Client: A histidine sits in the short C-terminal tail of my target, UPF0237 protein N3C_1854, and my nanobody is modelled against that tail and the nearby strands.

The target: MRAVITVIGKDKKGIIASVSSELSNCNINILDISQTILQEYFTMIMLVDLKEMNVNFDELIARLEAKGKELEVSIKAQHEDIFNSMHEI

The starting nanobody: QLQLVESGGGLVQAGGSMRLSCAASGFAFMVEAGWHRQAPGKQRELVAKIFLGRTYLDDSVKGRFTISRDNTKNTVYLQMNSLKVEDTAVYYCAALLLGLEGFASYWGQGTQVTVSS

Consultant: Every structure and binding change here comes from computation, with nothing measured at the bench. Numbering runs sequentially along each chain, without an antibody scheme. Each step edits the parent sequence, meaning the best binder so far.

Client: Take leucine in place of Lys49 in CDR2, where lysine grazes target Asn84. Does it impair predicted binding?

Consultant: No, predicted binding is left intact. Leucine rests against target His87 to no evident benefit, and the parent sequence stays.

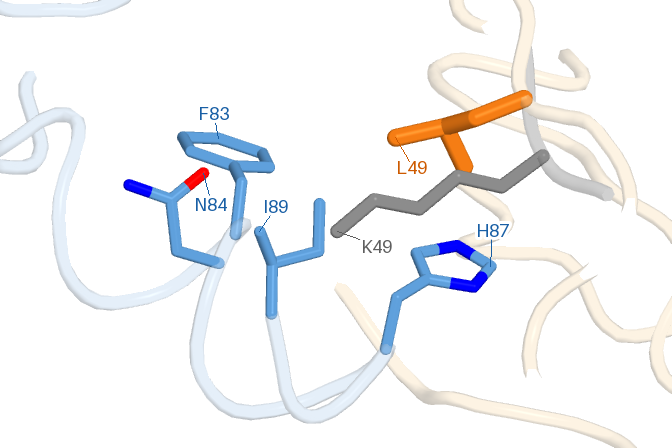
Leucine in place of Lys49 near target Phe83, Asn84, His87 and Ile89, with the old side chain gray, the new orange and target residues blue. The close-ups each come from a single predicted structure, whose polar contacts are dashed; the text counts only contacts that most of the models share.

Client: The backbone of CDR3's Ala95 hydrogen-bonds to target His87. Is a glutamine variant stronger?

Consultant: No, it is predicted to be equivalent and is not kept. That bond disappears and CDR1 loses some contacts, while binder Gly53 gains a backbone bond to target Asp32. The changes may cancel.

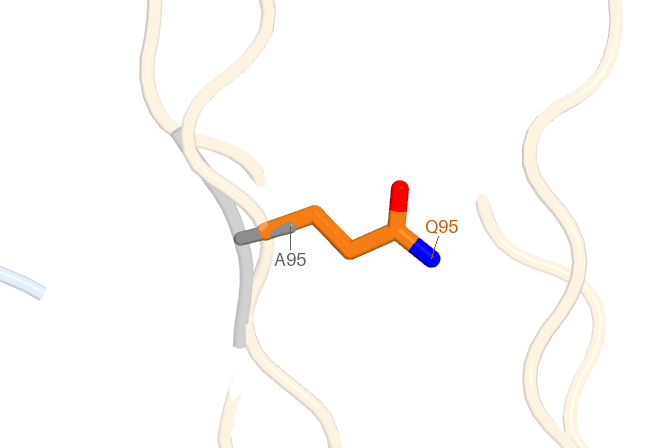
Glutamine in place of Ala95, with the old binder laid onto the new pose.

Client: CDR2's Phe51 lies against target Val4 and Ile45. Does isoleucine there lose or gain affinity?

Consultant: It loses predicted affinity, so phenylalanine stays. The variant's placement is too uncertain for its contacts to explain the loss.

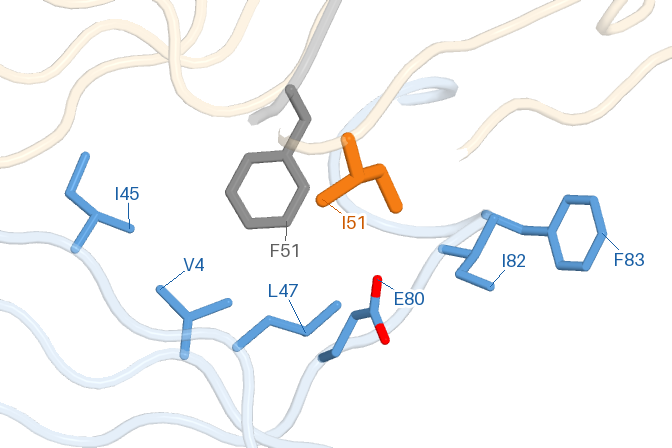
Isoleucine in place of Phe51, near target Val4, Ile45 and Phe83.

Client: In CDR3, Leu96 touches target Phe83 and Met86, while Phe103 touches target Thr6, Gln78 and Phe83. Does arginine in place of Leu96, with tyrosine in place of Phe103, impair binding?

Consultant: No, modelled binding holds level, and neither edit is kept. Arginine retains leucine's partners, probably through its aliphatic stem, and bonds to the backbone of target Ile82. Tyrosine retains only Gln78.

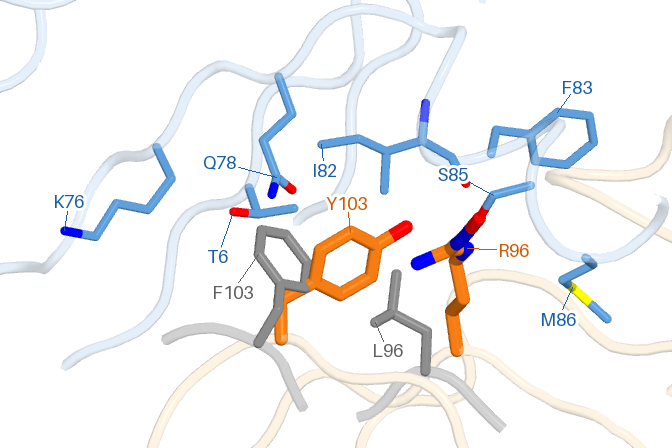
Arginine in place of Leu96 and tyrosine in place of Phe103, near target Gln78, Ile82, Phe83 and Met86.

Client: CDR3's Ala94 just brushes target His87. Does serine make a stronger binder?

Consultant: No, an equivalent one by prediction. Its contact is equally faint, and alanine stays.

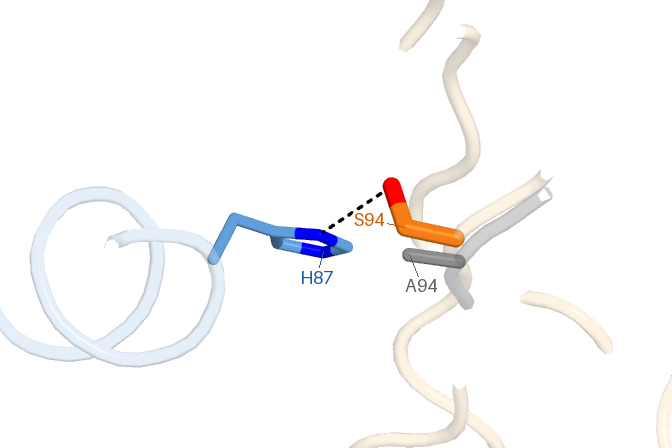
Serine in place of Ala94, beside target His87.

Client: CDR2's Arg54 forms a salt bridge with target Asp32 but sits near the like-charged target Arg2. Is affinity lost or gained with tyrosine in place of both Arg54 and Phe103, the ring against target Thr6, Gln78 and Phe83?

Consultant: Neither, as computed, so the parent sequence stands. Binder Tyr54 hardly reaches the target, while Tyr103 adds a hydrogen bond to target Thr6. That bond, or relief from charge repulsion, may offset the lost salt bridge.

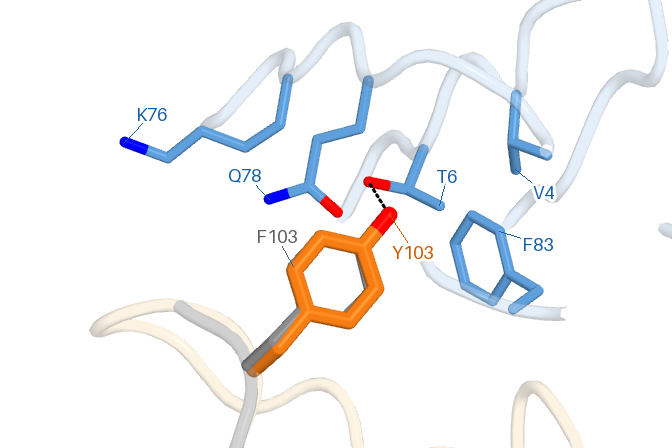
Tyrosine in place of Phe103, near target Thr6, Gln78 and Phe83.

Client: CDR1's Met30 has no steady target contact, and binder Ala95 has its backbone bond to target His87. Does phenylalanine in place of Met30, with serine in place of Ala95, impair binding?

Consultant: No, expected binding is about the same, and neither is kept. Phenylalanine finds no steady partner either. Serine loses the bond, as glutamine does, suggesting that it is dispensable.

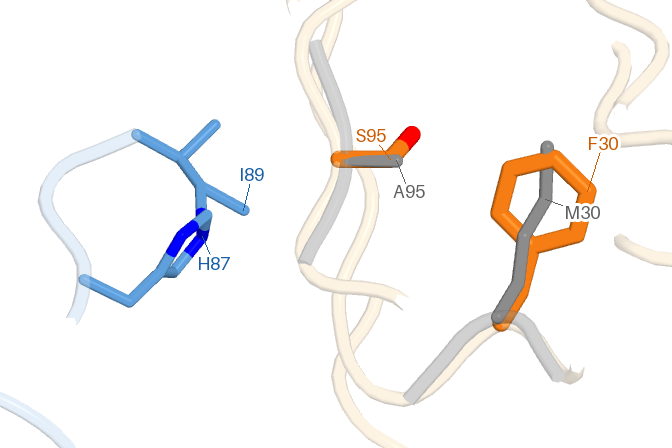
Serine in place of Ala95 and phenylalanine in place of Met30, with target His87 and Ile89 and the old binder laid onto the new pose.

Client: CDR3's Gly99 skims target Ile8. Is the alanine variant stronger?

Consultant: No, it is modelled as equivalent, so glycine stays. The added methyl still only skims Ile8, and binder Phe27 loses its contact with that residue.

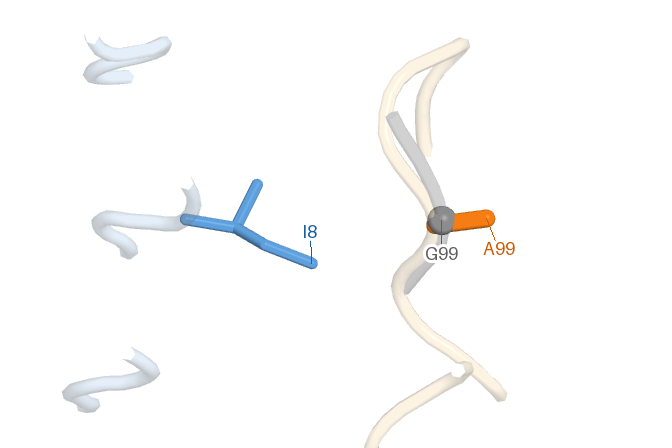
Alanine in place of Gly99, beside target Ile8.

Client: CDR1's Glu32 leans on target His87. Does arginine in its place lose or gain affinity?

Consultant: It gains a great deal of predicted affinity and enters the parent sequence. Arginine hydrogen-bonds to target Asn84 and the backbone of His87, and lies along Ile89. Binder Phe103 also trades target Gln78 for His87. The likely reason is that arginine's long side chain brings hydrogen-bond donors to the oxygens around the tail, where glutamate offers only acceptors.

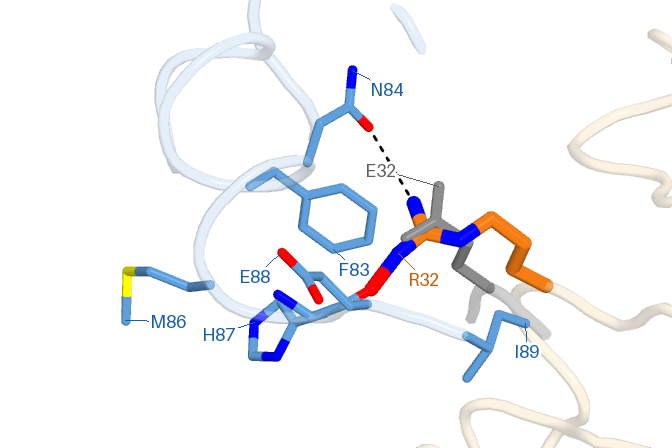
Arginine in place of Glu32, near target Asn84, His87 and Ile89.

Client: Binder Leu96 now sits against target Phe83 and His87. Does glycine there impair binding?

Consultant: Yes, predicted binding is impaired, and leucine stays. Glycine makes no steady contact, and binder Phe103 lets go of target Thr6. Removing the side chain probably leaves a gap beside the target's rings and may loosen CDR3.

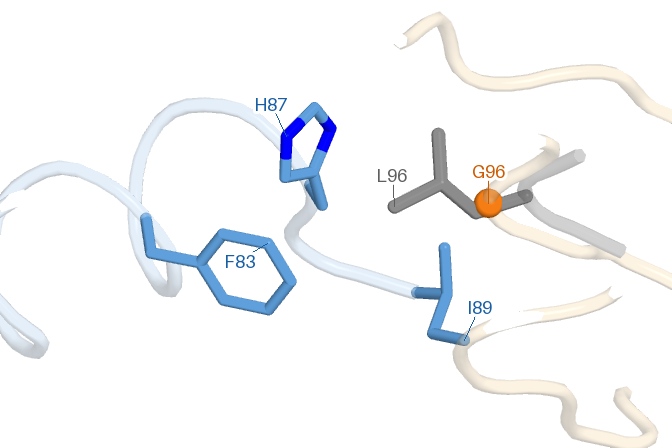
Glycine in place of Leu96, near target Phe83, His87 and Ile89.

Client: In this parent sequence, Phe51 touches target Val4, Ile45 and Phe83. Is the isoleucine variant stronger here?

Consultant: No, it is predicted to be far weaker and is dropped. Isoleucine has no lasting target contact, and binder Phe29 and Leu52 lose contacts along the strands. The shorter, branched side chain apparently cannot span this hydrophobic patch as the ring does.

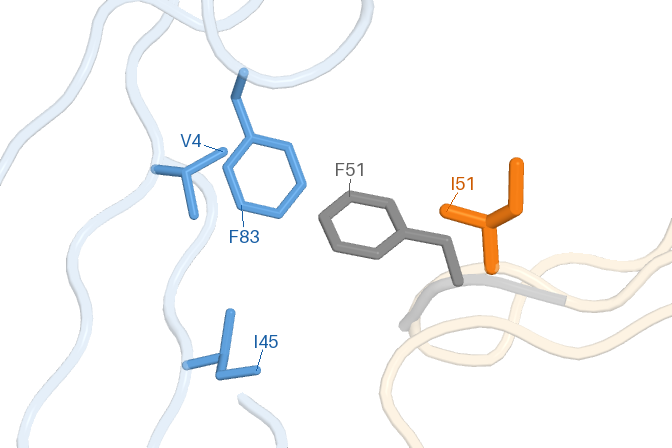
Isoleucine in place of Phe51, near target Val4, Ile45 and Phe83.

Client: CDR3's Leu100 nestles against target Ile8 and Tyr41. Does asparagine lose or gain affinity?

Consultant: It loses computed affinity, so leucine remains. Asparagine only grazes Tyr41, and binder Phe27, Asn71 and Asn74 lose their respective contacts with target Tyr41, Thr36 and Leu38. A polar amide seems a poor match for this greasy surface.

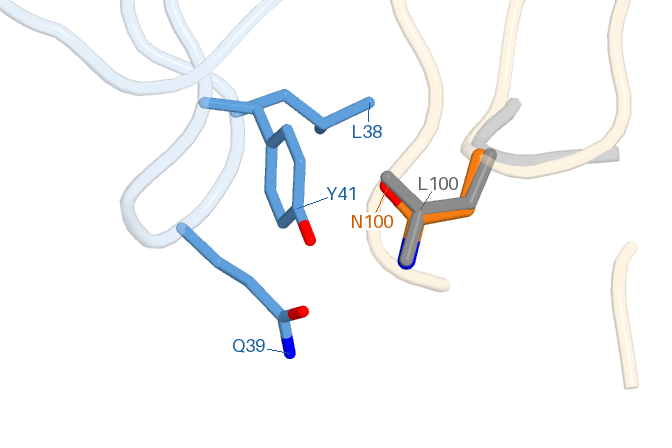
Asparagine in place of Leu100, near target Leu38, Gln39 and Tyr41, with the old binder laid onto the new pose.

Client: Does threonine in place of Gly99, which still skims target Ile8, impair binding?

Consultant: No, it improves predicted binding and joins the parent sequence. Threonine itself scarcely touches Ile8, and the gains appear elsewhere: binder Arg32 bonds to the backbone of target Ile89, binder Ala94 meets that same residue, and binder Leu52 reaches target Ile33. Since alanine makes no difference in the earlier parent sequence, threonine's branching or hydroxyl may shape the loop, but its own contacts do not explain the gain.

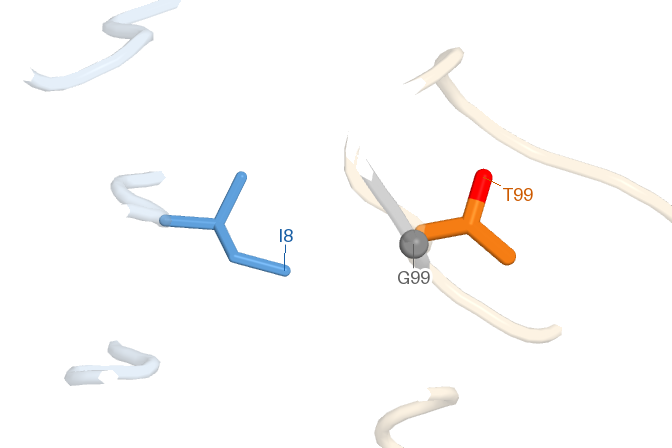
Threonine in place of Gly99, beside target Ile8.

Client: Binder Phe103 now touches target Thr6, Phe83 and His87. Is a variant with tyrosine there, as the sole edit, stronger?

Consultant: No, equivalent in the prediction, and it is not kept. Tyrosine holds the same partners and hydrogen-bonds to Thr6, which perhaps only repays the cost of taking its hydroxyl out of water.

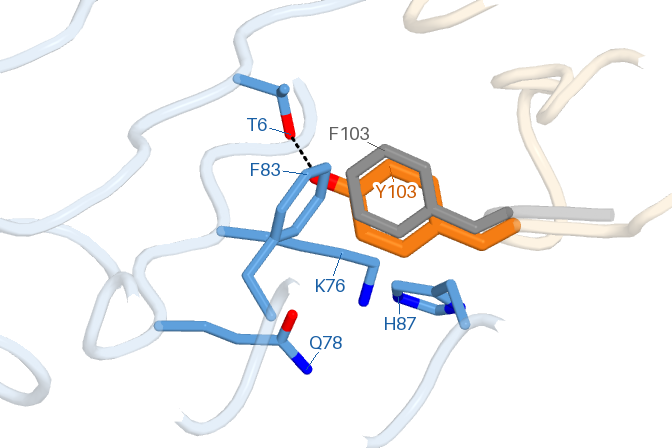
Tyrosine in place of Phe103, near target Thr6, Phe83 and His87.

Client: With Thr99 present, binder Phe51 still covers target Val4, Ile45 and Phe83. Does isoleucine in place of Phe51 lose or gain affinity now?

Consultant: It loses heavily in predicted affinity, and phenylalanine stays. Isoleucine again has no steady partner, and binder Arg32 loses its bond to target Ile89, so the ring may help seat the wider interface.

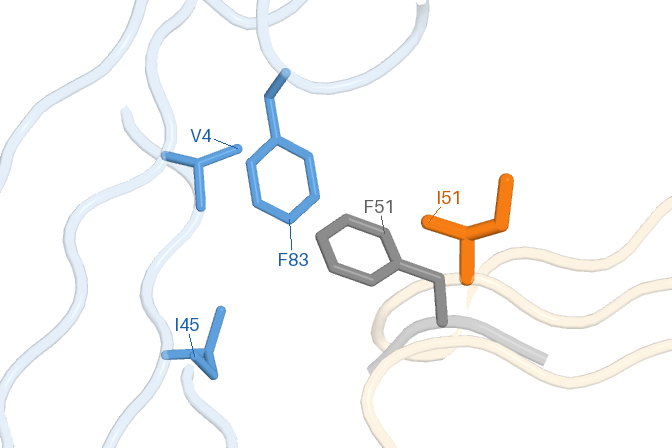
Isoleucine in place of Phe51, with target Val4, Ile45 and Phe83.

Client: CDR2's Leu52 spreads over target Asp32, Ile33, Ser34, Ile45 and Leu47. Does threonine impair binding?

Consultant: No, modelled binding is left intact, though the parent sequence keeps leucine. Threonine retains only Asp32 and Ser34, polar partners that may suit it. New contacts from binder Arg54 and Phe29 to those same residues may also compensate.

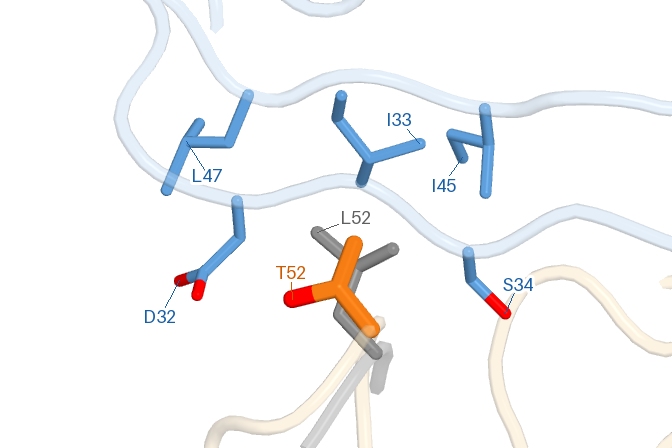
Threonine in place of Leu52, near target Asp32, Ile33, Ser34, Ile45 and Leu47.

Client: Binder Arg32 bonds to target Asn84 and the backbone of His87 and Ile89, and touches Phe83; binder Ala94 touches Ile89. Is a variant with tyrosine in place of Arg32 and leucine in place of Ala94 stronger?

Consultant: No, it is computed to be far weaker, and both edits are dropped. Tyrosine rests on His87 without arginine's hydrogen bonds, and leucine merely brushes target Met86. Losing those bonds is a plausible cause, but the bulkier leucine could contribute too.

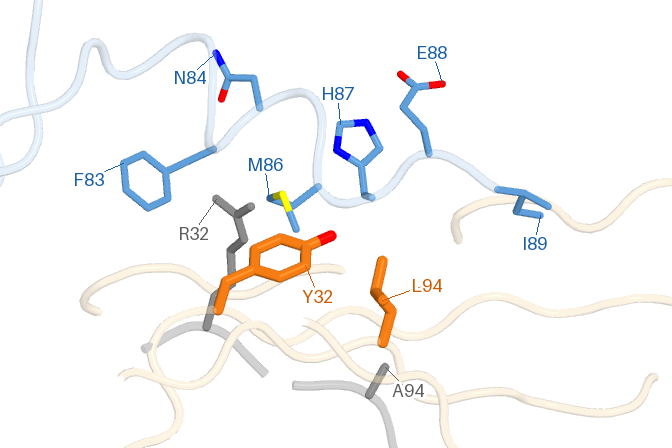
Tyrosine in place of Arg32 and leucine in place of Ala94, near target Asn84, Met86, His87 and Ile89.

Client: CDR2's Gly53 has no steady target contact, and CDR3's Ser105 grazes target Ile89. Does serine in place of Gly53, with histidine in place of Ser105, lose or gain affinity?

Consultant: It gains predicted affinity, and both edits are carried forward. Serine hydrogen-bonds to target Asp32 through its backbone and side chain, while histidine lies against target His87 and bonds to it. These additions apparently outweigh some lost contacts with target Ile89, though neither edit can be credited alone.

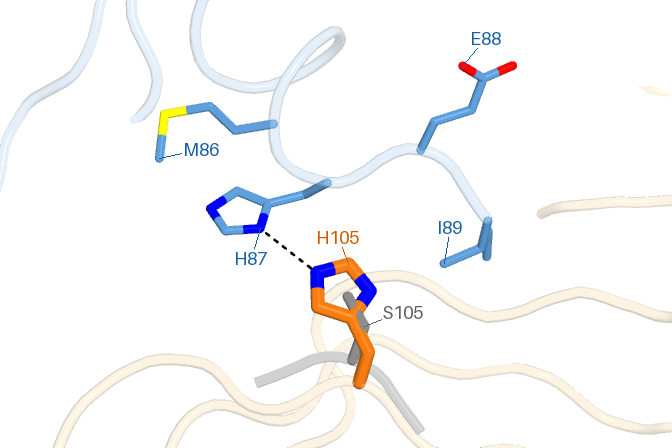
Histidine in place of Ser105, near target Met86, His87, Glu88 and Ile89.

Client: Which design comes out best overall?

Consultant: The one carrying Arg32, Ser53, Thr99 and His105. It is predicted to bind far better than the start, with a confidently modelled interface.

Its sequence: QLQLVESGGGLVQAGGSMRLSCAASGFAFMVRAGWHRQAPGKQRELVAKIFLSRTYLDDSVKGRFTISRDNTKNTVYLQMNSLKVEDTAVYYCAALLLTLEGFAHYWGQGTQVTVSS

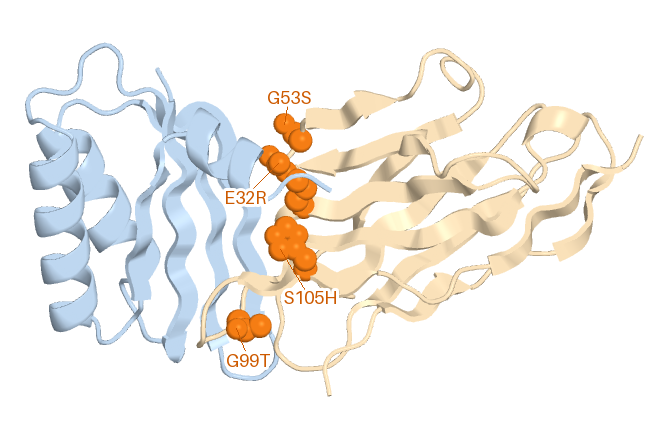
The whole final complex, with the target pale blue, the binder pale orange and side chains that differ from the start as orange spheres.

Client: So what does this target want from a binder?

Consultant: The predictions favor hydrophobic cover with hydrogen bonds around it. The cover comes from the binder's aromatic Phe51 over target Val4, Ile45 and Phe83, its Leu100 against target Ile8 and Tyr41, and a substantial side chain at binder position 96 beside target Phe83. For hydrogen bonds, they favor the binder's long donor Arg32 reaching target Asn84 and the tail's backbone, and, as a pair, its Ser53 and His105 facing target Asp32 and His87. They also favor threonine at binder position 99, possibly for loop shape.

The binder tolerates threonine at 52 and tyrosine at 103, so a contact lost or a bond added need not change predicted affinity. What the predictions disfavor in the binder is isoleucine at 51, glycine at 96, polar asparagine at 100, and tyrosine at 32 combined with leucine at 94.